# Fitting a nanobody to a DUF4878 domain-containing protein

A methionine on a helix of the target, a DUF4878 domain-containing protein, lay where both the framework and the CDR3 loop of a designed nanobody made contact. The same site included several phenylalanines and loops bearing lysine and arginine.

Target sequence: MKHLVICSLVLLFISCSQTKNLSPAETATIVAKSFFTKDEPVLKKHTTAEGYSSLITVQNMMPDSDKVIEVEILDEAIDKEIAWVKYKTTYDGKPGVFKLVKDNGQWMVTSKGPRERGPF

Starting nanobody: AVQLQASGGGFVQPGGSLRLSCAASGFKSDSVAMGWFRQAPGKEREFVSAIILGDDSTYYADSVKGRFTISRDNSKNTVYLQMNSLRAEDTATYYCAALELDGSYSYPQVDKLYWGQGTQVTVSS

Here is the predicted structure of the unmutated complex.
Amino acid sequence: MKHLVICSLVLLFISCSQTKNLSPAETATIVAKSFFTKDEPVLKKHTTAEGYSSLITVQNMMPDSDKVIEVEILDEAIDKEIAWVKYKTTYDGKPGVFKLVKDNGQWMVTSKGPRERGPF
Amino acid sequence: AVQLQASGGGFVQPGGSLRLSCAASGFKSDSVAMGWFRQAPGKEREFVSAIILGDDSTYYADSVKGRFTISRDNSKNTVYLQMNSLRAEDTATYYCAALELDGSYSYPQVDKLYWGQGTQVTVSS
């Protein structure tokens, strides 16, 4: 009897501790780091299908780096279910911008149009 | 302005060959990657192949490895896609893409990724 109760509680506890409620800035940090280190499973987890397709496109066309990748968040803007994050990395020291949408309660980096820069 | 001109599409039987070309101009940097993507009706655009013009490193999607070869003109920003052993599944609009590797913004930036007009490849018996 005690063994069945313990197994059920452990399964519920593990399920409740997953990666919910990341901010747009936290999501952008994960996406930028996974992009530059070519960690495709992590990249896919935090991007929409369109975002993943766009980022893999760019990743497939860029040179690798041996640098340790660090991410700095420069600015964040949230408007309802859309967010914009400006960041930079040690890859090249230049700023970048992500567009994010909320998908099933999770912020996800998505594709953006050719002229979309949000407030930045 | 960056311009990409893709050509060489056509109609071919299964097992046949085609050669696509893409001429590029207007980059502000000597560091450019060029490549090919394709999109069939009702499907997402997918990566086919790319070449880094600086060191001629090449990359291929698994579905085309051993059948397609990407190459470049040594004197120009022109790339070619030699497509051999074509299959019905290769039927798509093929898009040339270029990524300017230098600029004011870091990767990944969509506005550093340029697209040409599509060229149709139809493989049918």

Every structure here was predicted, and every binding outcome was inferred from those structures rather than measured. Numbering runs sequentially along each chain, without an antibody scheme.

At the start, that methionine, target M61, touched binder F37, A97 and L99, while binder Y107 and P108 rested on target F35 and F36. Each step altered the incumbent, meaning the best design up to that point.

## 1. L113→E

For the L113→E variant, predicted affinity held steady. The CDR3 leucine had rested on target T57, and glutamate kept that contact while hydrogen bonding to target S54 and T57. Binder D111 also gained a salt bridge to target R115. Hydroxyl groups suit a carboxylate, but the cost of removing its water may have cancelled the gain. The change was not kept.

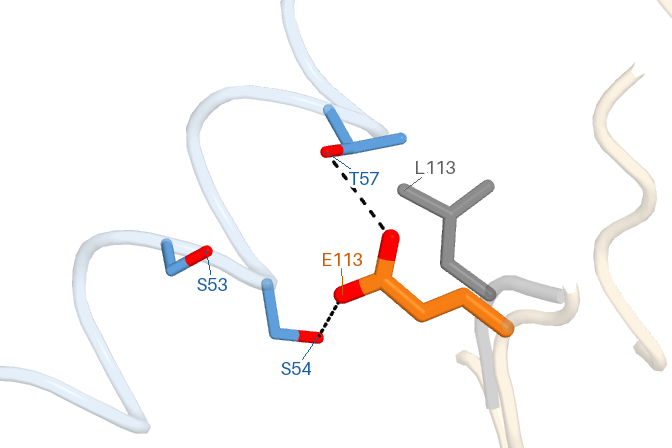
L113→E beside target S53, S54 and T57, with the old binder laid onto the new pose, the old side chain gray, the new one orange and target residues blue. Dashes in these pictures mark polar contacts in a single prediction; the text follows the consensus of the predictions, so the two can differ.

## 2. Y59→A

The computed binding outlook for Y59→A was likely positive, and the variant became the incumbent. The CDR2 tyrosine had made no consistent target contact, and alanine only grazed target N60, M61 and M62. Binder L99 lost its contact with target M61. Removing bulk may have eased the approach, but the contacts did not explain the gain.

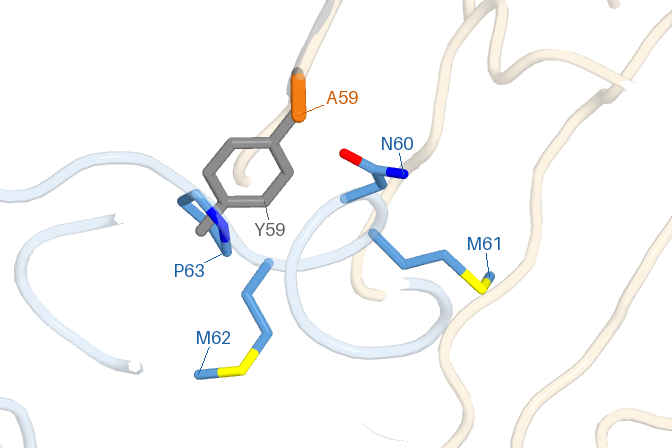
Y59→A near target N60, M61, M62 and P63, with the old binder overlaid on the new pose.

## 3. Y107→L

Predicted affinity after Y107→L stood below the incumbent's, so tyrosine stayed. This CDR3 residue, which in the incumbent lay against target M62, now met target F35, F36 and F98. Leucine suits such aromatic company, but binder G103 and S106 lost their backbone hydrogen bonds to target K94 and P95, respectively. The new packing may have pulled the loop out of register.

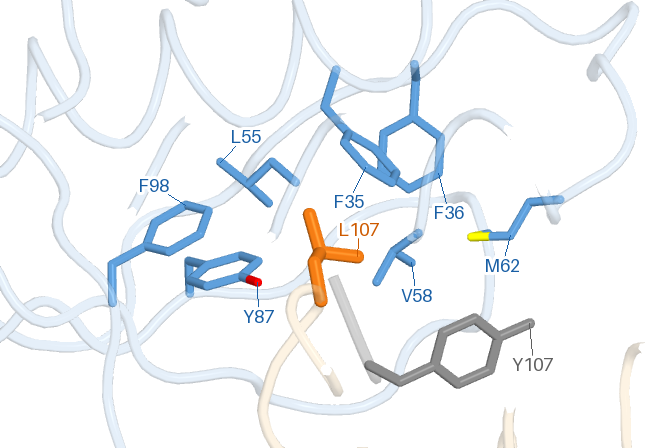
Y107→L among target F35, F36, M62 and F98.

## 4. D111→Y

Computationally, the binder carrying D111→Y bound comparably to the incumbent, and it was set aside. The CDR3 aspartate had only brushed target S54, K112 and G113, and tyrosine was similarly tentative against target P114. Binder Q109 gained contact with target G96. In this background, neither residue at 111 appeared engaged enough to matter.

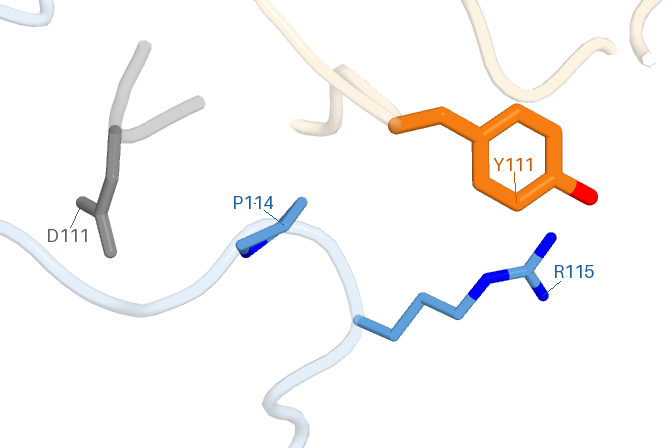
D111→Y near target P114 and R115, with the old binder overlaid on the new pose.

## 5. A33→V

A33→V was best regarded as neutral for predicted binding. Alanine in CDR1 had scarcely reached target M61, whereas valine packed against it, as did binder L99 once more. A larger nonpolar group is a reasonable partner for methionine, yet the added contact brought no clear benefit. Alanine remained.

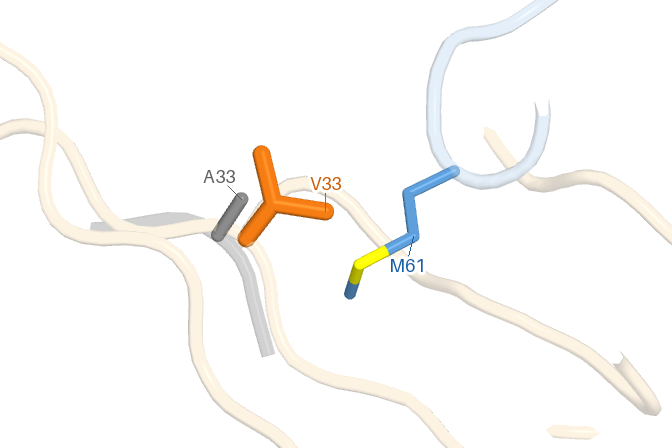
A33→V beside target M61.

## 6. Q109→D

For the Q109→D variant, predicted affinity improved, and the change was carried forward. The CDR3 glutamine had only skimmed target L55, V97 and K112. Aspartate formed salt bridges with target K112 and R117, lay against G96 and V97, and hydrogen bonded to the V97 backbone, while its own backbone bonded to target Y87. A compact negative group probably suited this basic patch better than a neutral amide.

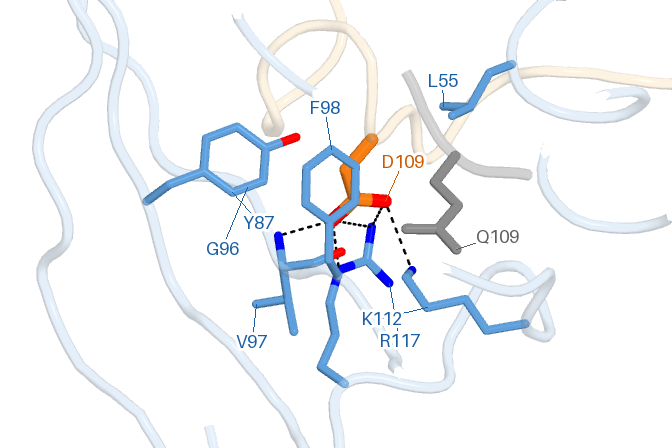
Q109→D among target Y87, G96, V97, K112 and R117.

## 7. Y105→R

The modelled binding outlook for Y105→R was likely negative, and the incumbent stood. The CDR3 tyrosine had lain against target P95 and R117. Arginine still touched target R117 but brought positive charge close to it and to K112, and binder D109 lost its salt bridge to R117. Repulsion was a plausible cause.

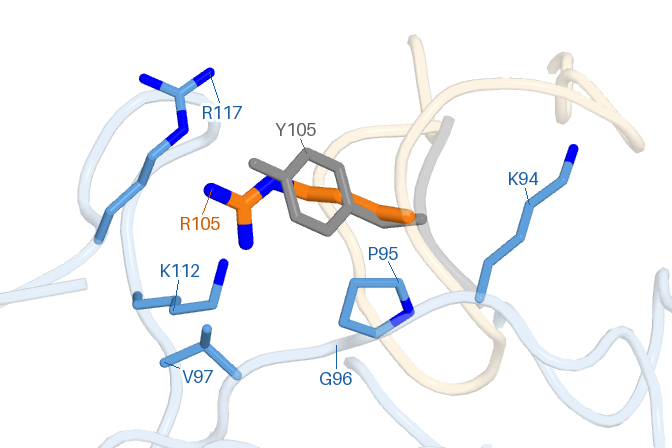
Y105→R near target P95, K112 and R117.

## 8. Y105→L + S106→Y

Predicted affinity after Y105→L + S106→Y stood far below the incumbent's, and both CDR3 changes were dropped. Binder S106 had hydrogen bonded to target D92, touched K94 and paired backbone to backbone with P95. In the variant the pose shifted: position 105 left target P95 and R117 for M62, and the new tyrosine met target P63, D64 and Y91. A large ring may not have fitted where serine lay, although neither change was tested alone.

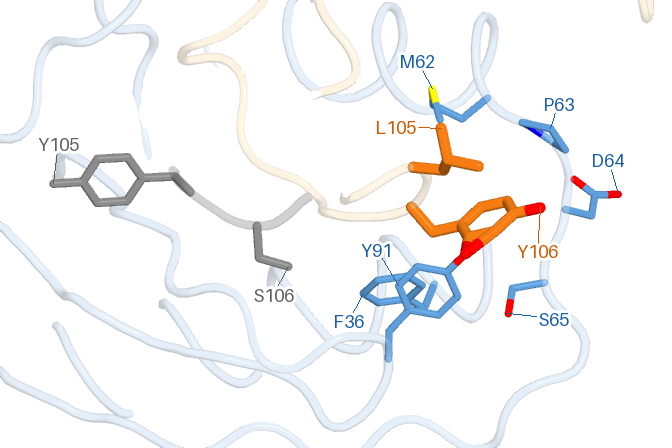
Y105→L + S106→Y near target M62, P63, D64 and Y91, with the old binder overlaid on the new pose.

## 9. D109→Y

Computationally, the binder carrying D109→Y bound less favorably than the incumbent. Tyrosine rested against target K112 and R117 and hydrogen bonded to the latter, but the salt bridges and the bonds to target Y87 and V97 were gone. As with glutamine, a neutral residue at this CDR3 position seemed a poor substitute for the carboxylate. Aspartate was retained.

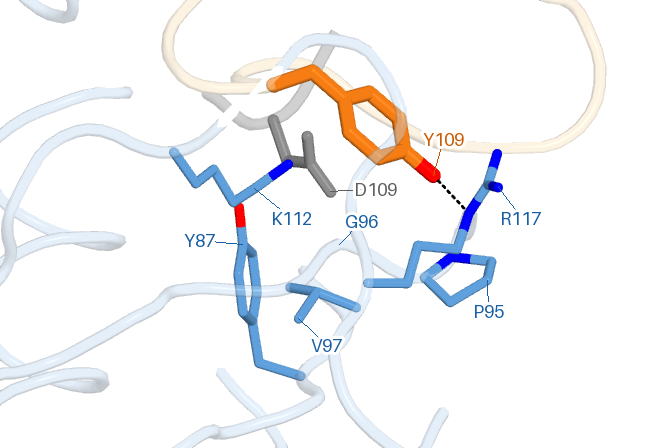
D109→Y among target Y87, V97, K112 and R117.

## 10. Y107→I + P108→L

Y107→I + P108→L amounted to a large upgrade in predicted binding, and both CDR3 changes entered the incumbent. Leucine kept proline's contacts with target F35, F36, Y87 and F98 and also reached A32. Isoleucine retained target F36, M62 and Y91, gave up F35 and V58, and bonded through its backbone to target D92, which lost its bond to binder S106. Fuller occupation of the aromatic pocket and a loop freed from proline's constraint may both have helped, so the credit belonged to the pair.

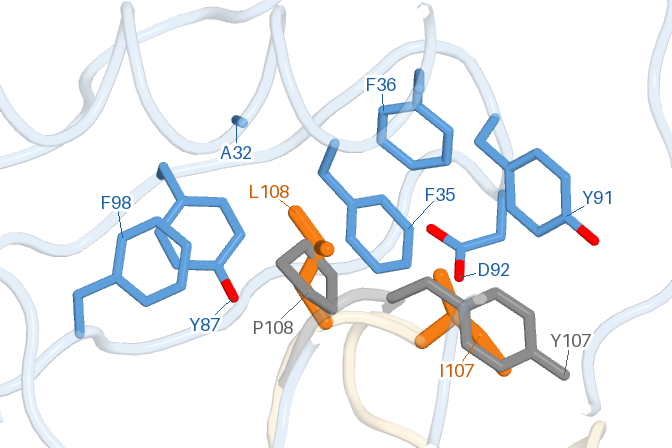
Y107→I + P108→L among target A32, F35, F36, Y87, Y91, D92 and F98.

## 11. A59→Y

For the A59→Y variant, predicted affinity declined, and alanine was kept. By now the CDR2 alanine had no persistent target contact, and the restored tyrosine merely grazed target P63 and D64. Binder D111 lost its salt bridge to target K112. The smaller residue was thus preferred in two backgrounds, though local contacts offered little reason.

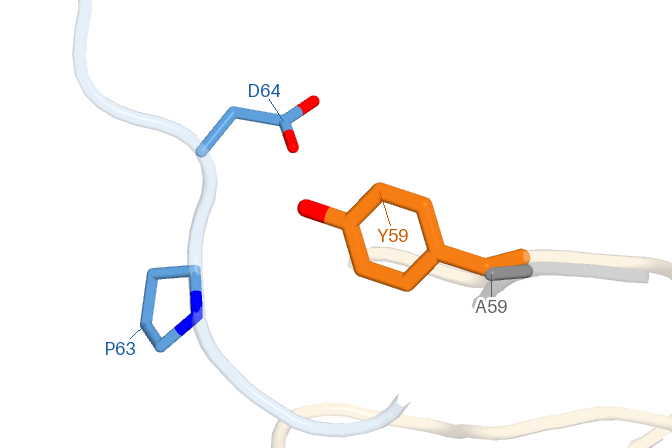
A59→Y near target P63 and D64.

## 12. D111→P

The computed binding outlook for D111→P was likely neutral, and the change was not adopted. In this incumbent, the CDR3 aspartate formed salt bridges with target K112 and R117 and bonded to the R115 backbone. Proline lost these, kept contact with target P114 and made a backbone hydrogen bond to target S54. Binder F37 moved from target T57 and M61 to S53 and I56, and binder E44 paired with target K44. These new contacts may have offset the losses.

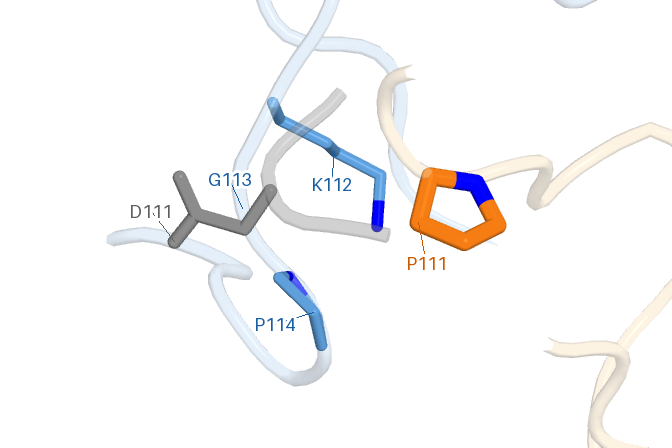
D111→P beside target K112, G113 and P114, with the old binder overlaid on the new pose.

## 13. L99→F

Predicted affinity after L99→F stood far below the incumbent's, so leucine stayed. It had nestled from CDR3 against target V58, M61 and M62, whereas phenylalanine met T57 and V58 and missed both methionines. Binder A33 and A97 also lost target M61, and binder I52 lost target P63. The rigid ring probably fitted poorly and displaced the surrounding surface.

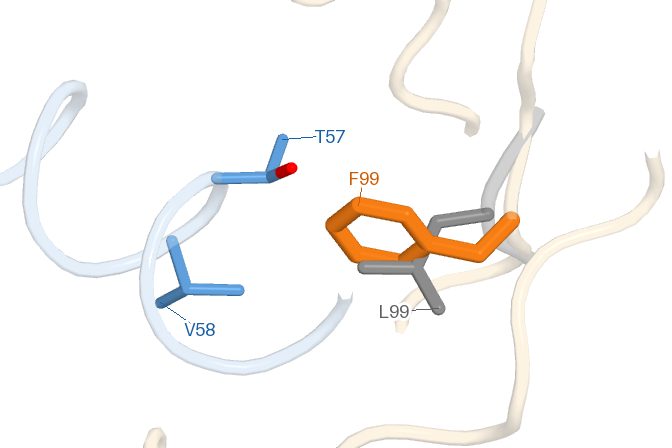
L99→F beside target T57 and V58, with the old binder overlaid on the new pose.

## 14. L99→I

Computationally, the binder carrying L99→I bound less favorably than the incumbent and was discarded. Isoleucine touched target S54 in place of V58, M61 and M62, and binder A33 and F37 came away from target M61. Since isoleucine matches leucine in size but branches nearer the backbone, this position seemed to depend on shape as well as nonpolar character.

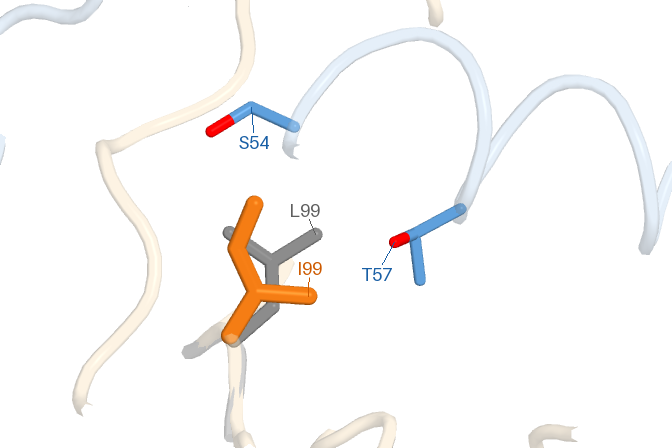
L99→I beside target S54 and T57, with the old binder overlaid on the new pose.

## 15. Y105→E

Y105→E could be read as a neutral change for predicted binding. Glutamate replaced the CDR3 tyrosine's packing against target R117 with a salt bridge. However, binder D111 lost its own bridge to that arginine, and binder D109 lost its bond to target V97. The added acid may simply have competed with those already present. Tyrosine remained.

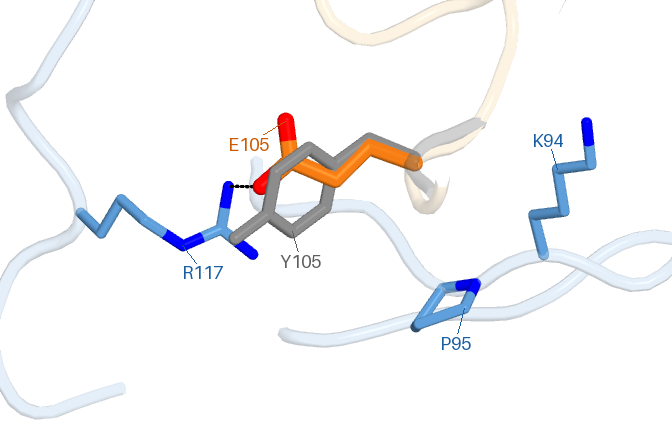
Y105→E near target K94, P95 and R117.

## 16. I107→L + D111→G

For the I107→L + D111→G variant, predicted affinity declined, and neither CDR3 change was kept. Leucine preserved the backbone bond to target D92 but exchanged target F36 for F35 and V58. Glycine gave up the salt bridges to target K112 and R117 for a backbone bond to S54, and binder F37 left target T57 and M61. Proline at 111 had lost the same bridges without penalty, so glycine's flexibility or the altered packing at 107 may have mattered more. The two could not be separated.

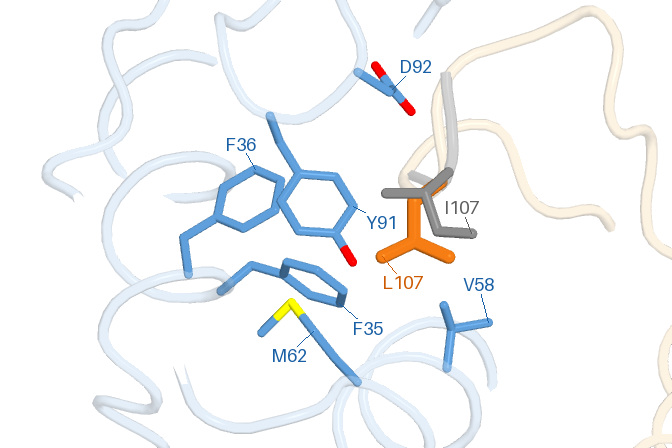
I107→L among target F35, F36, V58, M62, Y91 and D92.

## 17. D102→E

The modelled binding outlook for D102→E was likely positive, and this variant became the incumbent. At this CDR3 position both acids only grazed target K94. The longer side chain might have placed its charge more favorably near the lysine, but no change in contacts accounted for the gain.

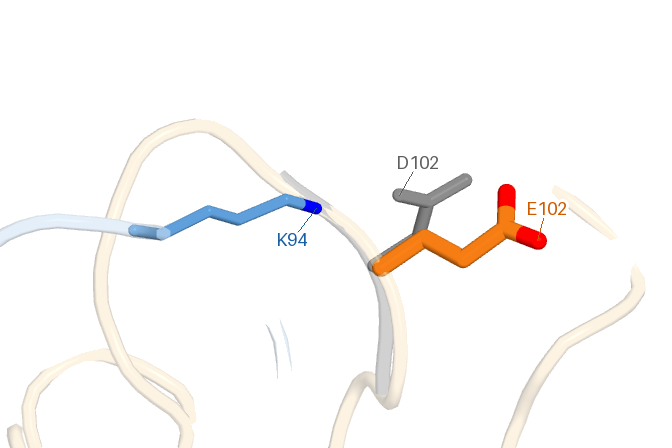
D102→E near target K94.

## 18. I52→D + L108→A

Predicted affinity after I52→D + L108→A stood far below the incumbent's, and the pair was rejected. In CDR2, aspartate lost isoleucine's contact with target P63. In CDR3, alanine still touched target F35 and F36 but no longer reached A32, Y87 or F98. Both changes removed nonpolar packing, which probably caused the decline, though their shares were unknown.

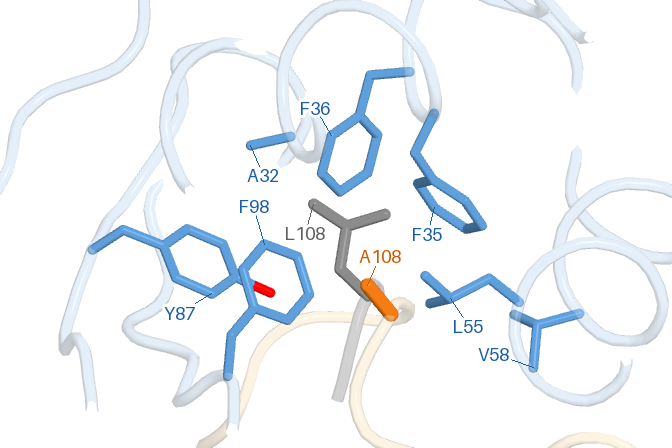
L108→A among target A32, F35, F36, Y87 and F98.

## The final design

The best design carried Y59→A + D102→E + Y107→I + P108→L + Q109→D. It was predicted to bind far better than the starting nanobody, and its interface was modelled with confidence.

Final sequence: AVQLQASGGGFVQPGGSLRLSCAASGFKSDSVAMGWFRQAPGKEREFVSAIILGDDSTAYADSVKGRFTISRDNSKNTVYLQMNSLRAEDTATYYCAALELEGSYSILDVDKLYWGQGTQVTVSS

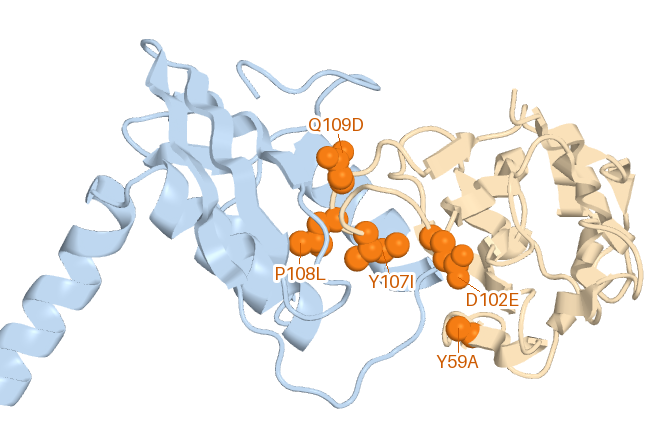
The whole final complex, with the target pale blue, the binder pale orange and the side chains that differ from the start as orange spheres.

## What this target wanted from a binder

The predictions favored a CDR3 that combined nonpolar fit with well-placed negative charge. Binder I107 and L108, introduced together, occupied the aromatic pocket around target F35, F36, Y87, Y91 and F98. Beside them, binder D109 paired with target K112 and R117 and outperformed both glutamine and tyrosine. The small binder residues G103 and S106 supplied backbone bonds to target K94 and P95.

Against target V58, M61 and M62, the models preferred leucine at binder position 99 to phenylalanine or isoleucine, with binder F37, I52 and A97 providing nonpolar contact nearby. They also favored alanine at binder position 59 and glutamate at 102, for unclear reasons. Binder positions 33, 111 and 113 tolerated the single changes tried.

The predictions argued against positive charge at binder position 105, tyrosine at 59 and loss of the acid at 109. They also disfavored both variants with leucine at 107, the pair that put a large ring at 106, and the pair that stripped nonpolar bulk from 52 and 108. New contacts often brought no predicted benefit when they displaced existing ones.